# Tuning a minibinder against a putative acyl carrier protein

The starting design is a 67-residue minibinder that lays its first and third helices against a mostly helical patch of a putative acyl carrier protein from Corynebacterium durum.

Target sequence: MGEQHKATEQGPNAAVAQIIAKAAGVEAEDIGPEKRLVEDLGIDSLTAITLAVQLEQSTKVRIEESDAQMFRTVGDIYAFLSSRP

Starting binder: SNLDFIRRVIDKLKIIAAEMGSEEAEEIRKLLEELKRHIESAGYATDEDVDKLLEILDMLQEADKQQ

In silico complex, binder last:
């Protein structure tokens, strides 16, 4: 009977969504896989660095510069993290 | 390792601070150099060191907004 929020994120993605939301200054429910990091969430260069620090700290997944350059949407981050052990 | 990751972040932030050119940004760059030296001397970054890095990042973001 427990109702979840409208957010589509669960498990590891929920923790990642919280980190992204905090870095972008928005609510976690505003984080969906279709959201573009720059255009929709307003993530600039310094915020992107903050996000990388927090994500590596939280997930322990190594994020190379070349990987980060491929991230356009929240879903890209999710796909990257799920493809790593 | 955590040292290698944190060093990379610090080096990138030093470049960004230098490009701002303000006296405030120069003070931030100095803090980054001190933090880097501390971490390199210890051979690892503690949770306190990472927290300090995040504080310096916030200072840099605030300085950037005032442009």
């Amino acid at each position: 009977m427990g109702e979840q929020h409208k957010a589509t994120e669960q498990g590891p993605n929920a923790a990642v969504a919280q980190i992204i939301a905090k870095a972008a200054g928005v609510e976690a429910e505003d984080i969906g896989p279709e959201k573009r990091l720059v255009e929709d969430l307003g993530i600039d260069s310094l915020t992107a660095i903050t996000l990388a620090v927090q994500l590596e700290q939280s997930t322990k997944v190594r994020i190379e510069e070349s990987d980060a350059q491929m991230f356009r949407t929240v879903g890209d981050i999710y796909a990257f993290l799920s493809s790593r052990p | 390792s955590n040292l290698d990751f944190i060093r990379r972040v610090i080096d990138k932030l030093k470049i960004i601070a230098a490009e701002m050119g303000s006296e405030e940004a120069e003070e931030i760059r100095k803090l980054l150099e001190e933090l880097k030296r501390h971490i390199e001397s210890a051979g690892y970054a503690t949770d306190e060191d990472v927290d300090k890095l995040l504080e310096i990042l916030d200072m840099l973001q605030e300085a950037d907004k005032q442009q």

From helix 1, the binder's Phe5, Val9, Leu13 and Ile16 cover target Leu46, Ile49, Ala52 and Val53, while Lys12 forms a salt bridge with target Glu65. From helix 3, Leu54, Leu57 and Leu60 line the same stretch, and Gln61 hydrogen-bonds to target Thr47.

All structures here, and all gains, losses and ties, are computed rather than measured. Each step changes binder residues in the baseline, the best design so far.

## Step 1

Q: What happens when Phe5 goes to Met and Ser22 to Val?

A: The design is predicted to bind better and becomes the baseline. Flexible Met5 keeps the ring's contacts with target Val53 and Glu56 but gives up target Ala52. Loop position 22 has no lasting target contact either way. The contacts do not explain the gain.

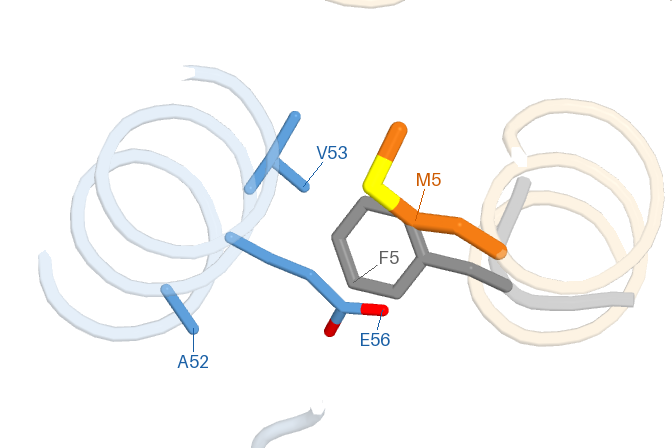
Phe5 to Met, with the old side chain gray, the new one orange, and target Ala52, Val53 and Glu56 blue. Dashes in these pictures mark polar contacts in a single prediction; the text goes by what most predictions agree on, which may be fewer bonds.

## Step 2

Q: How do Val9 to Trp and Glu23 to Pro fare?

A: The pair is predicted to bind more tightly, and both carry forward. Val9 touched only target Val53, whereas Trp9 also spans target Ile49, Ala52, Glu64 and Glu65. The binder's Arg8 gains contacts with target Arg62 and the Ile63 backbone. The broad ring plausibly buries more surface, though Pro23, off the interface in helix 2, may contribute.

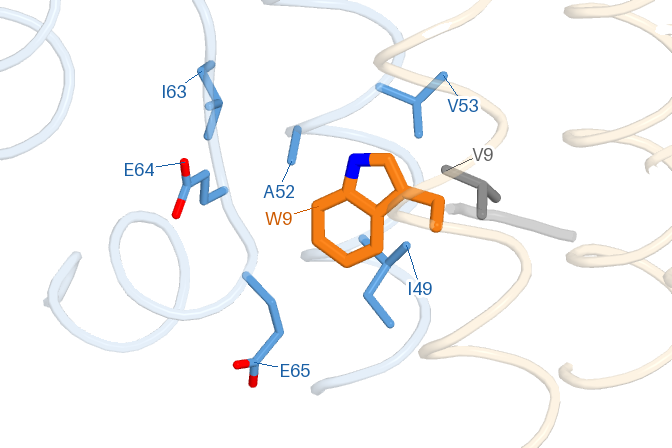
Val9 to Trp among target Ile49, Ala52, Val53, Glu64 and Glu65.

## Step 3

Q: What comes of Asp47 to Ser with Val50 to Ile?

A: Predicted binding is about the same, so the baseline stays. In helix 3, position 47 still grazes target Gln57, and Ile50 rests against it as valine did. The extra carbon appears to add little.

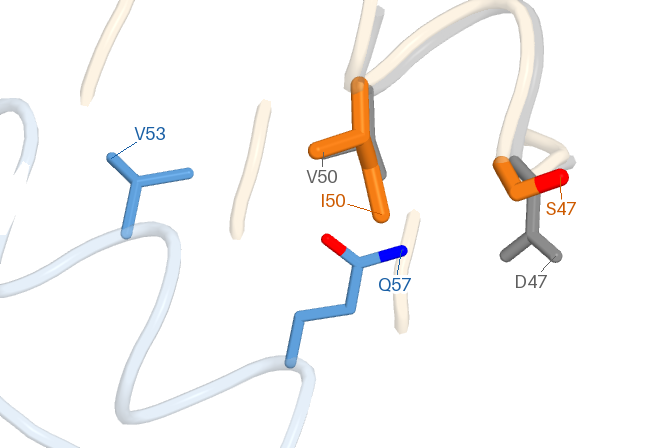
Val50 to Ile and Asp47 to Ser near target Val53 and Gln57.

## Step 4

Q: What about Arg8 to Leu and Leu60 to Tyr?

A: This variant is predicted to bind far worse and is dropped. Arg8 had a salt bridge to target Glu56, which leucine cannot form, and Leu60 lay against target Leu46, where tyrosine may be too bulky. The variant cannot be placed reliably on the target, so both explanations are tentative.

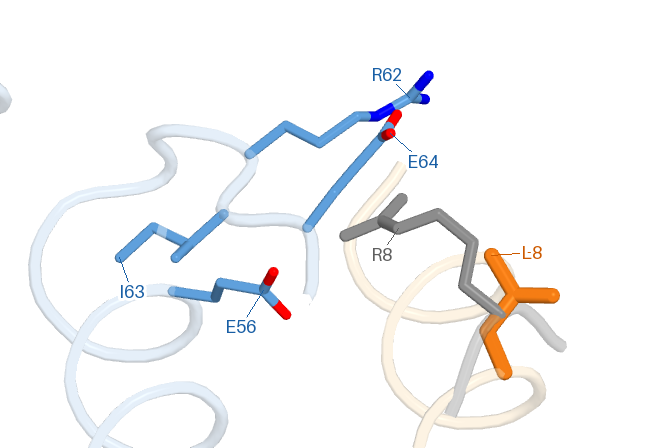
Arg8 to Leu with target Glu56, Arg62, Ile63 and Glu64.

## Step 5

Q: How does the design respond to Asp4 to Thr, Lys12 to Leu and Asp47 to Asn?

A: It is predicted to bind more weakly, and none is kept. Thr4 loses a salt bridge to target Arg62. Leu12 reaches target Ile49 but cannot pair with the charge of target Glu65, while position 47 remains marginal. Losing these charge pairs is a likely cost.

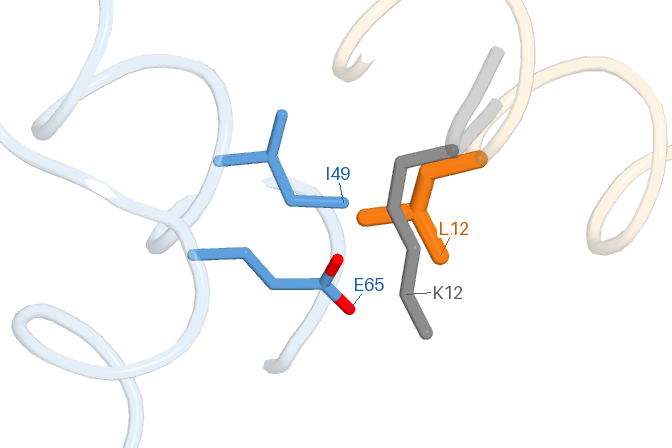
Lys12 to Leu beside target Ile49 and Glu65.

## Step 6

Q: What follows from Asp4 to Glu and Trp9 to Met?

A: The result is predicted to bind far worse and is discarded. No dependable bound arrangement emerges. Glu4 retains the charge that paired with target Arg62, so suspicion falls on losing the wide Trp9 ring, although neither change is tested alone.

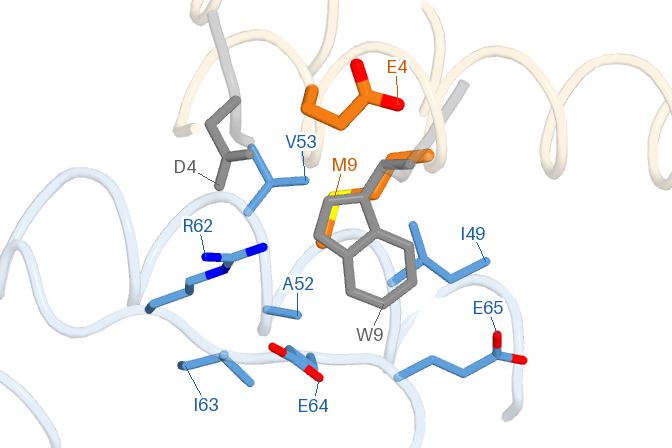
Trp9 to Met and Asp4 to Glu with target Ile49, Val53, Arg62 and Glu65.

## Step 7

Q: What do Lys30 to Gln, Asp47 to Glu and Ala63 to Val do?

A: With all three, the design is predicted to bind better and becomes the baseline. Positions 30 and 63 make no persistent target contact, and Glu47 only brushes target Gln57, as aspartate did. Elsewhere, Met5 gains target Gln57, and Ile16 replaces Met20 against target Leu46. The benefit may be indirect.

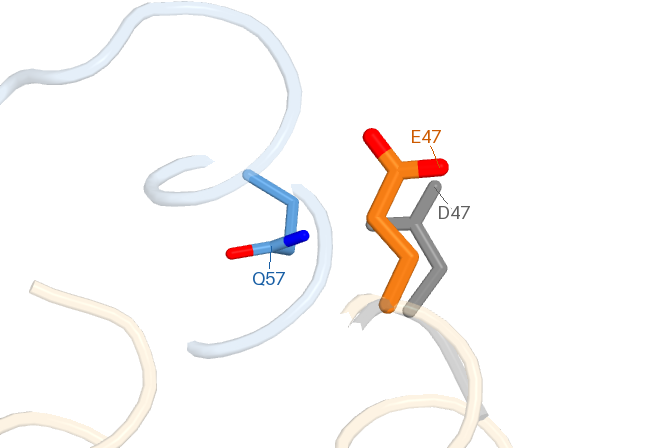
Asp47 to Glu near target Gln57.

## Step 8

Q: Where do Asn2 to Ile, Arg8 to Asn and Ile16 to Leu lead?

A: The variant is predicted to bind far more weakly, and the baseline holds. Short, neutral Asn8 loses target Glu56 and Arg62, Leu16 only skims target Leu46 and Ile49, and position 2 stays peripheral. Asp4 also loses its salt bridge, suggesting that helix 1 loosens.

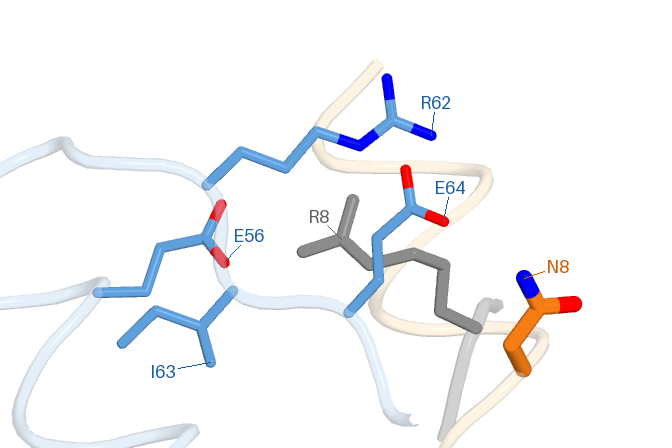
Arg8 to Asn with target Glu56, Arg62, Ile63 and Glu64.

## Step 9

Q: What is the effect of Ile15 to Asp and Gln61 to His?

A: The design is predicted to bind far worse, so neither stays. His61 moves the hydrogen bond from target Thr47 to Thr50, while Asp4 and Met5 lose contacts. Position 15 has no steady target partner, but aspartate suits helices poorly and may unsettle helix 1.

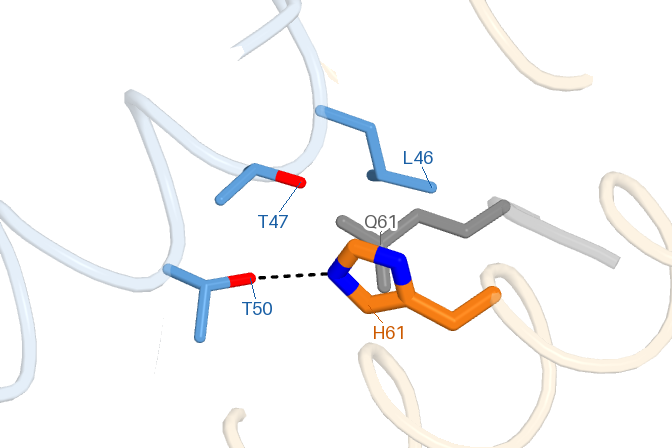
Gln61 to His beside target Leu46, Thr47 and Thr50.

## Step 10

Q: How about Asn2 to Gln with Leu54 to Phe?

A: This pair is predicted to bind more weakly and is set aside. Gln2 loses a faint contact, and Phe54 trades target Thr50 for Gln57. The binder's Leu13 and Leu57 both lose target Ile49, so the larger ring may disturb neighboring packing.

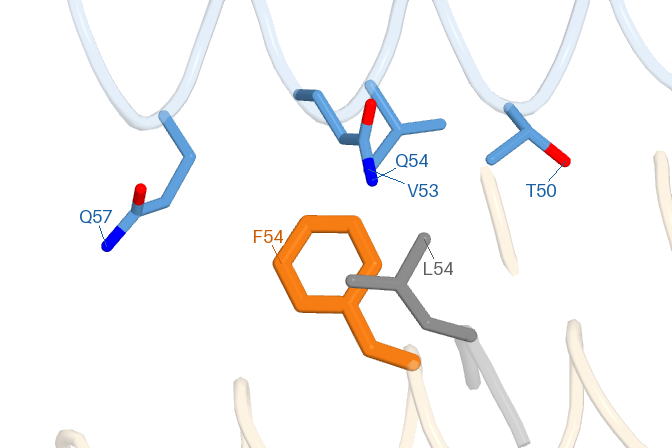
Leu54 to Phe among target Thr50, Val53, Gln54 and Gln57.

## Step 11

Q: What happens with Glu47 to Arg and Leu53 to Val?

A: The design is predicted to bind far worse, and both are dropped. Each position only grazed the target and now loses that touch, while Met5 and Trp9 shed contacts. Such marginal positions explain the large drop poorly, though the binder's own packing may be affected.

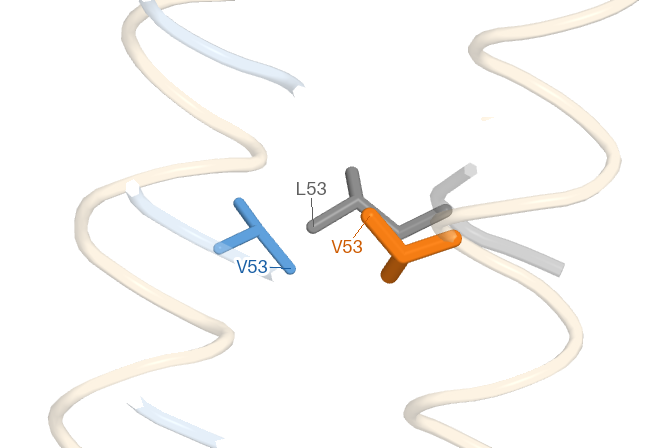
The binder's Leu53 to Val near the target's Val53.

## Step 12

Q: How do Asn2 to Pro and Lys12 to Leu turn out?

A: The baseline stands, as this variant is predicted to bind worse. Pro2 makes no lasting contact, and Leu12 again gains target Ile49 while losing the salt bridge to target Glu65. This echoes step 5, though both steps include other changes.

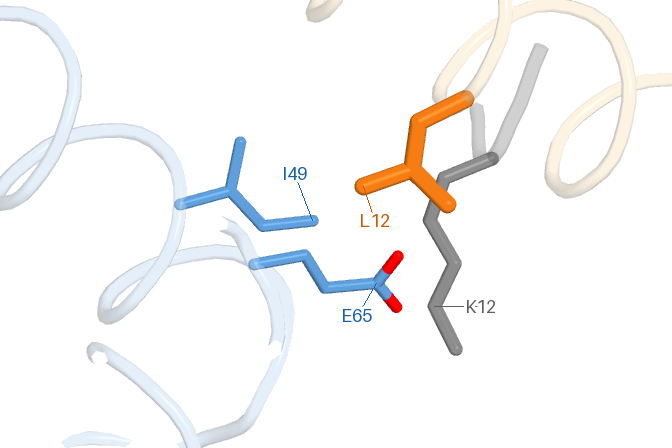
Lys12 to Leu with target Ile49 and Glu65.

## Step 13

Q: What results from Leu31 to Lys, Leu53 to Phe and Gln61 to His?

A: Predicted binding is essentially unchanged, and the baseline remains. Lys31 is off the interface, Phe53 stays marginal, and His61 hydrogen-bonds to target Asp44 in place of Thr47. Histidine can apparently be tolerated here, which points toward Asp15 as the trouble in step 9.

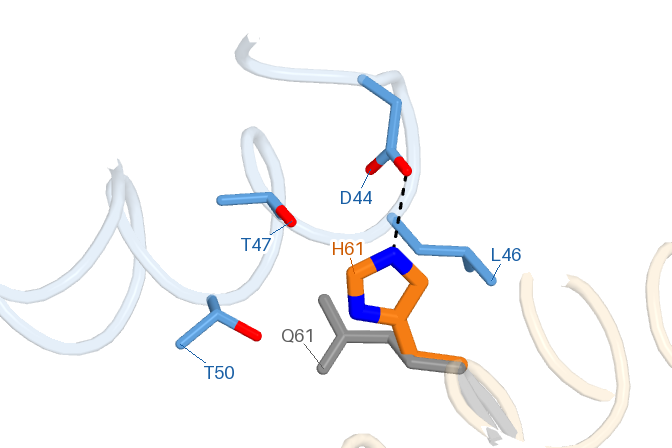
Gln61 to His among target Asp44, Leu46, Thr47 and Thr50.

## Step 14

Q: What do Asp4 to Lys and Gln61 to Glu bring?

A: The variant is predicted to bind far more weakly and is not kept. Lys4 loses the salt bridge to target Arg62, and Glu61 hydrogen-bonds to target Thr50 instead of Thr47. Repulsion may act at both ends, from target Arg62 and Asp44 respectively.

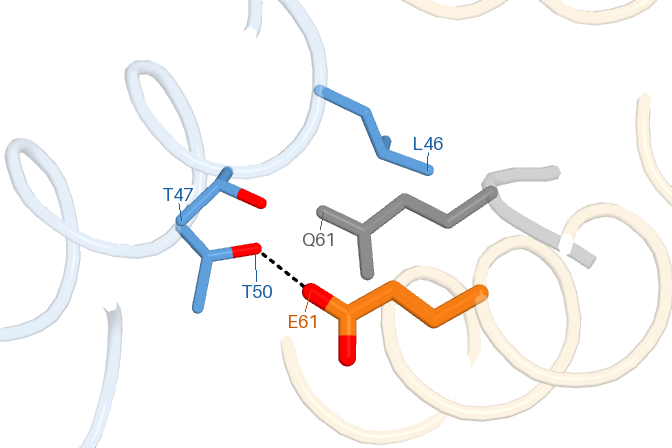
Gln61 to Glu beside target Leu46, Thr47 and Thr50.

## Step 15

Q: What if Arg8 goes to Asp and Leu57 to Val?

A: The design is predicted to bind far worse and is discarded. Asp8 forms a salt bridge with target Arg62 but forfeits the one with target Glu56. Smaller Val57 loses the close fit against target Ile49 and Thr50. The new charge pair seems unable to offset these losses.

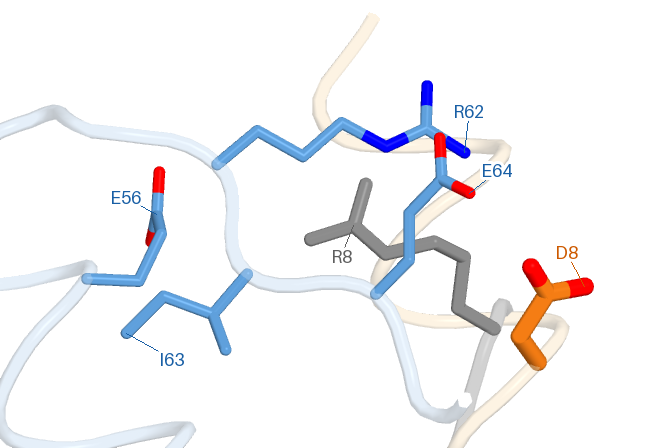
Arg8 to Asp with target Glu56, Arg62, Ile63 and Glu64.

## Step 16

Q: How do Asn2 to His, Asp4 to Pro and Lys12 to Arg fare?

A: This combination is predicted to bind far worse and is dropped. Arg12 preserves the salt bridge to target Glu65, and His2 remains peripheral. Pro4 is the likeliest cause, since it loses the charge pair with target Arg62 and may distort helix 1.

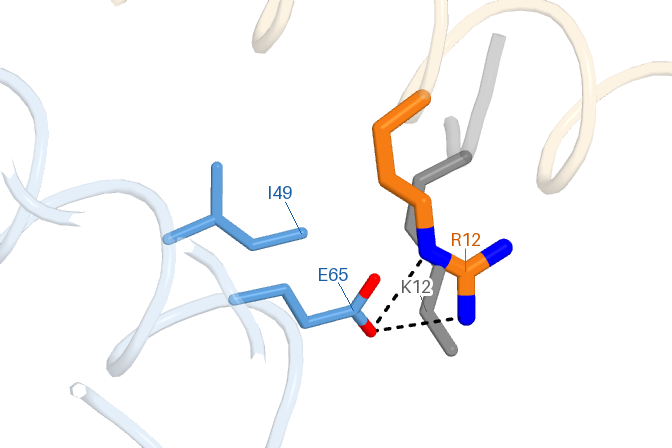
Lys12 to Arg beside target Ile49 and Glu65.

## The resulting design

The best design comes from step 7 and is predicted to bind far better than the start, with a confidently modelled interface. It carries Phe5 to Met, Val9 to Trp, Ser22 to Val, Glu23 to Pro, Lys30 to Gln, Asp47 to Glu and Ala63 to Val.

Final binder: SNLDMIRRWIDKLKIIAAEMGVPEAEEIRQLLEELKRHIESAGYATEEDVDKLLEILDMLQEVDKQQ

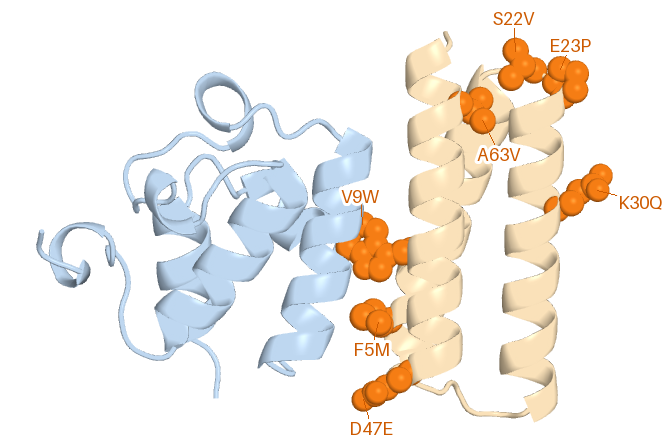
The final complex, with the target pale blue, the binder pale orange and side chains that differ from the start as orange spheres.

## What this target wants

The predictions favor a hydrophobic face over target Leu46, Ile49, Ala52 and Val53. Helix 1 supplies Met5, a broad aromatic at 9, Leu13 and Ile16, while helix 3 supplies leucines at 54, 57 and 60.

Around that face, they favor matched charges: an acid at binder position 4 for target Arg62, arginine at 8 for target Glu56, and a positive side chain at 12 for target Glu65. Position 61 appears to suit a neutral hydrogen-bonding residue.

Because changes came in groups, individual preferences remain inferences. The predictions disfavor designs that break those charge pairs, shrink positions 9 or 57, put aromatics at 54 or 60, or introduce helix-weakening residues into helix 1.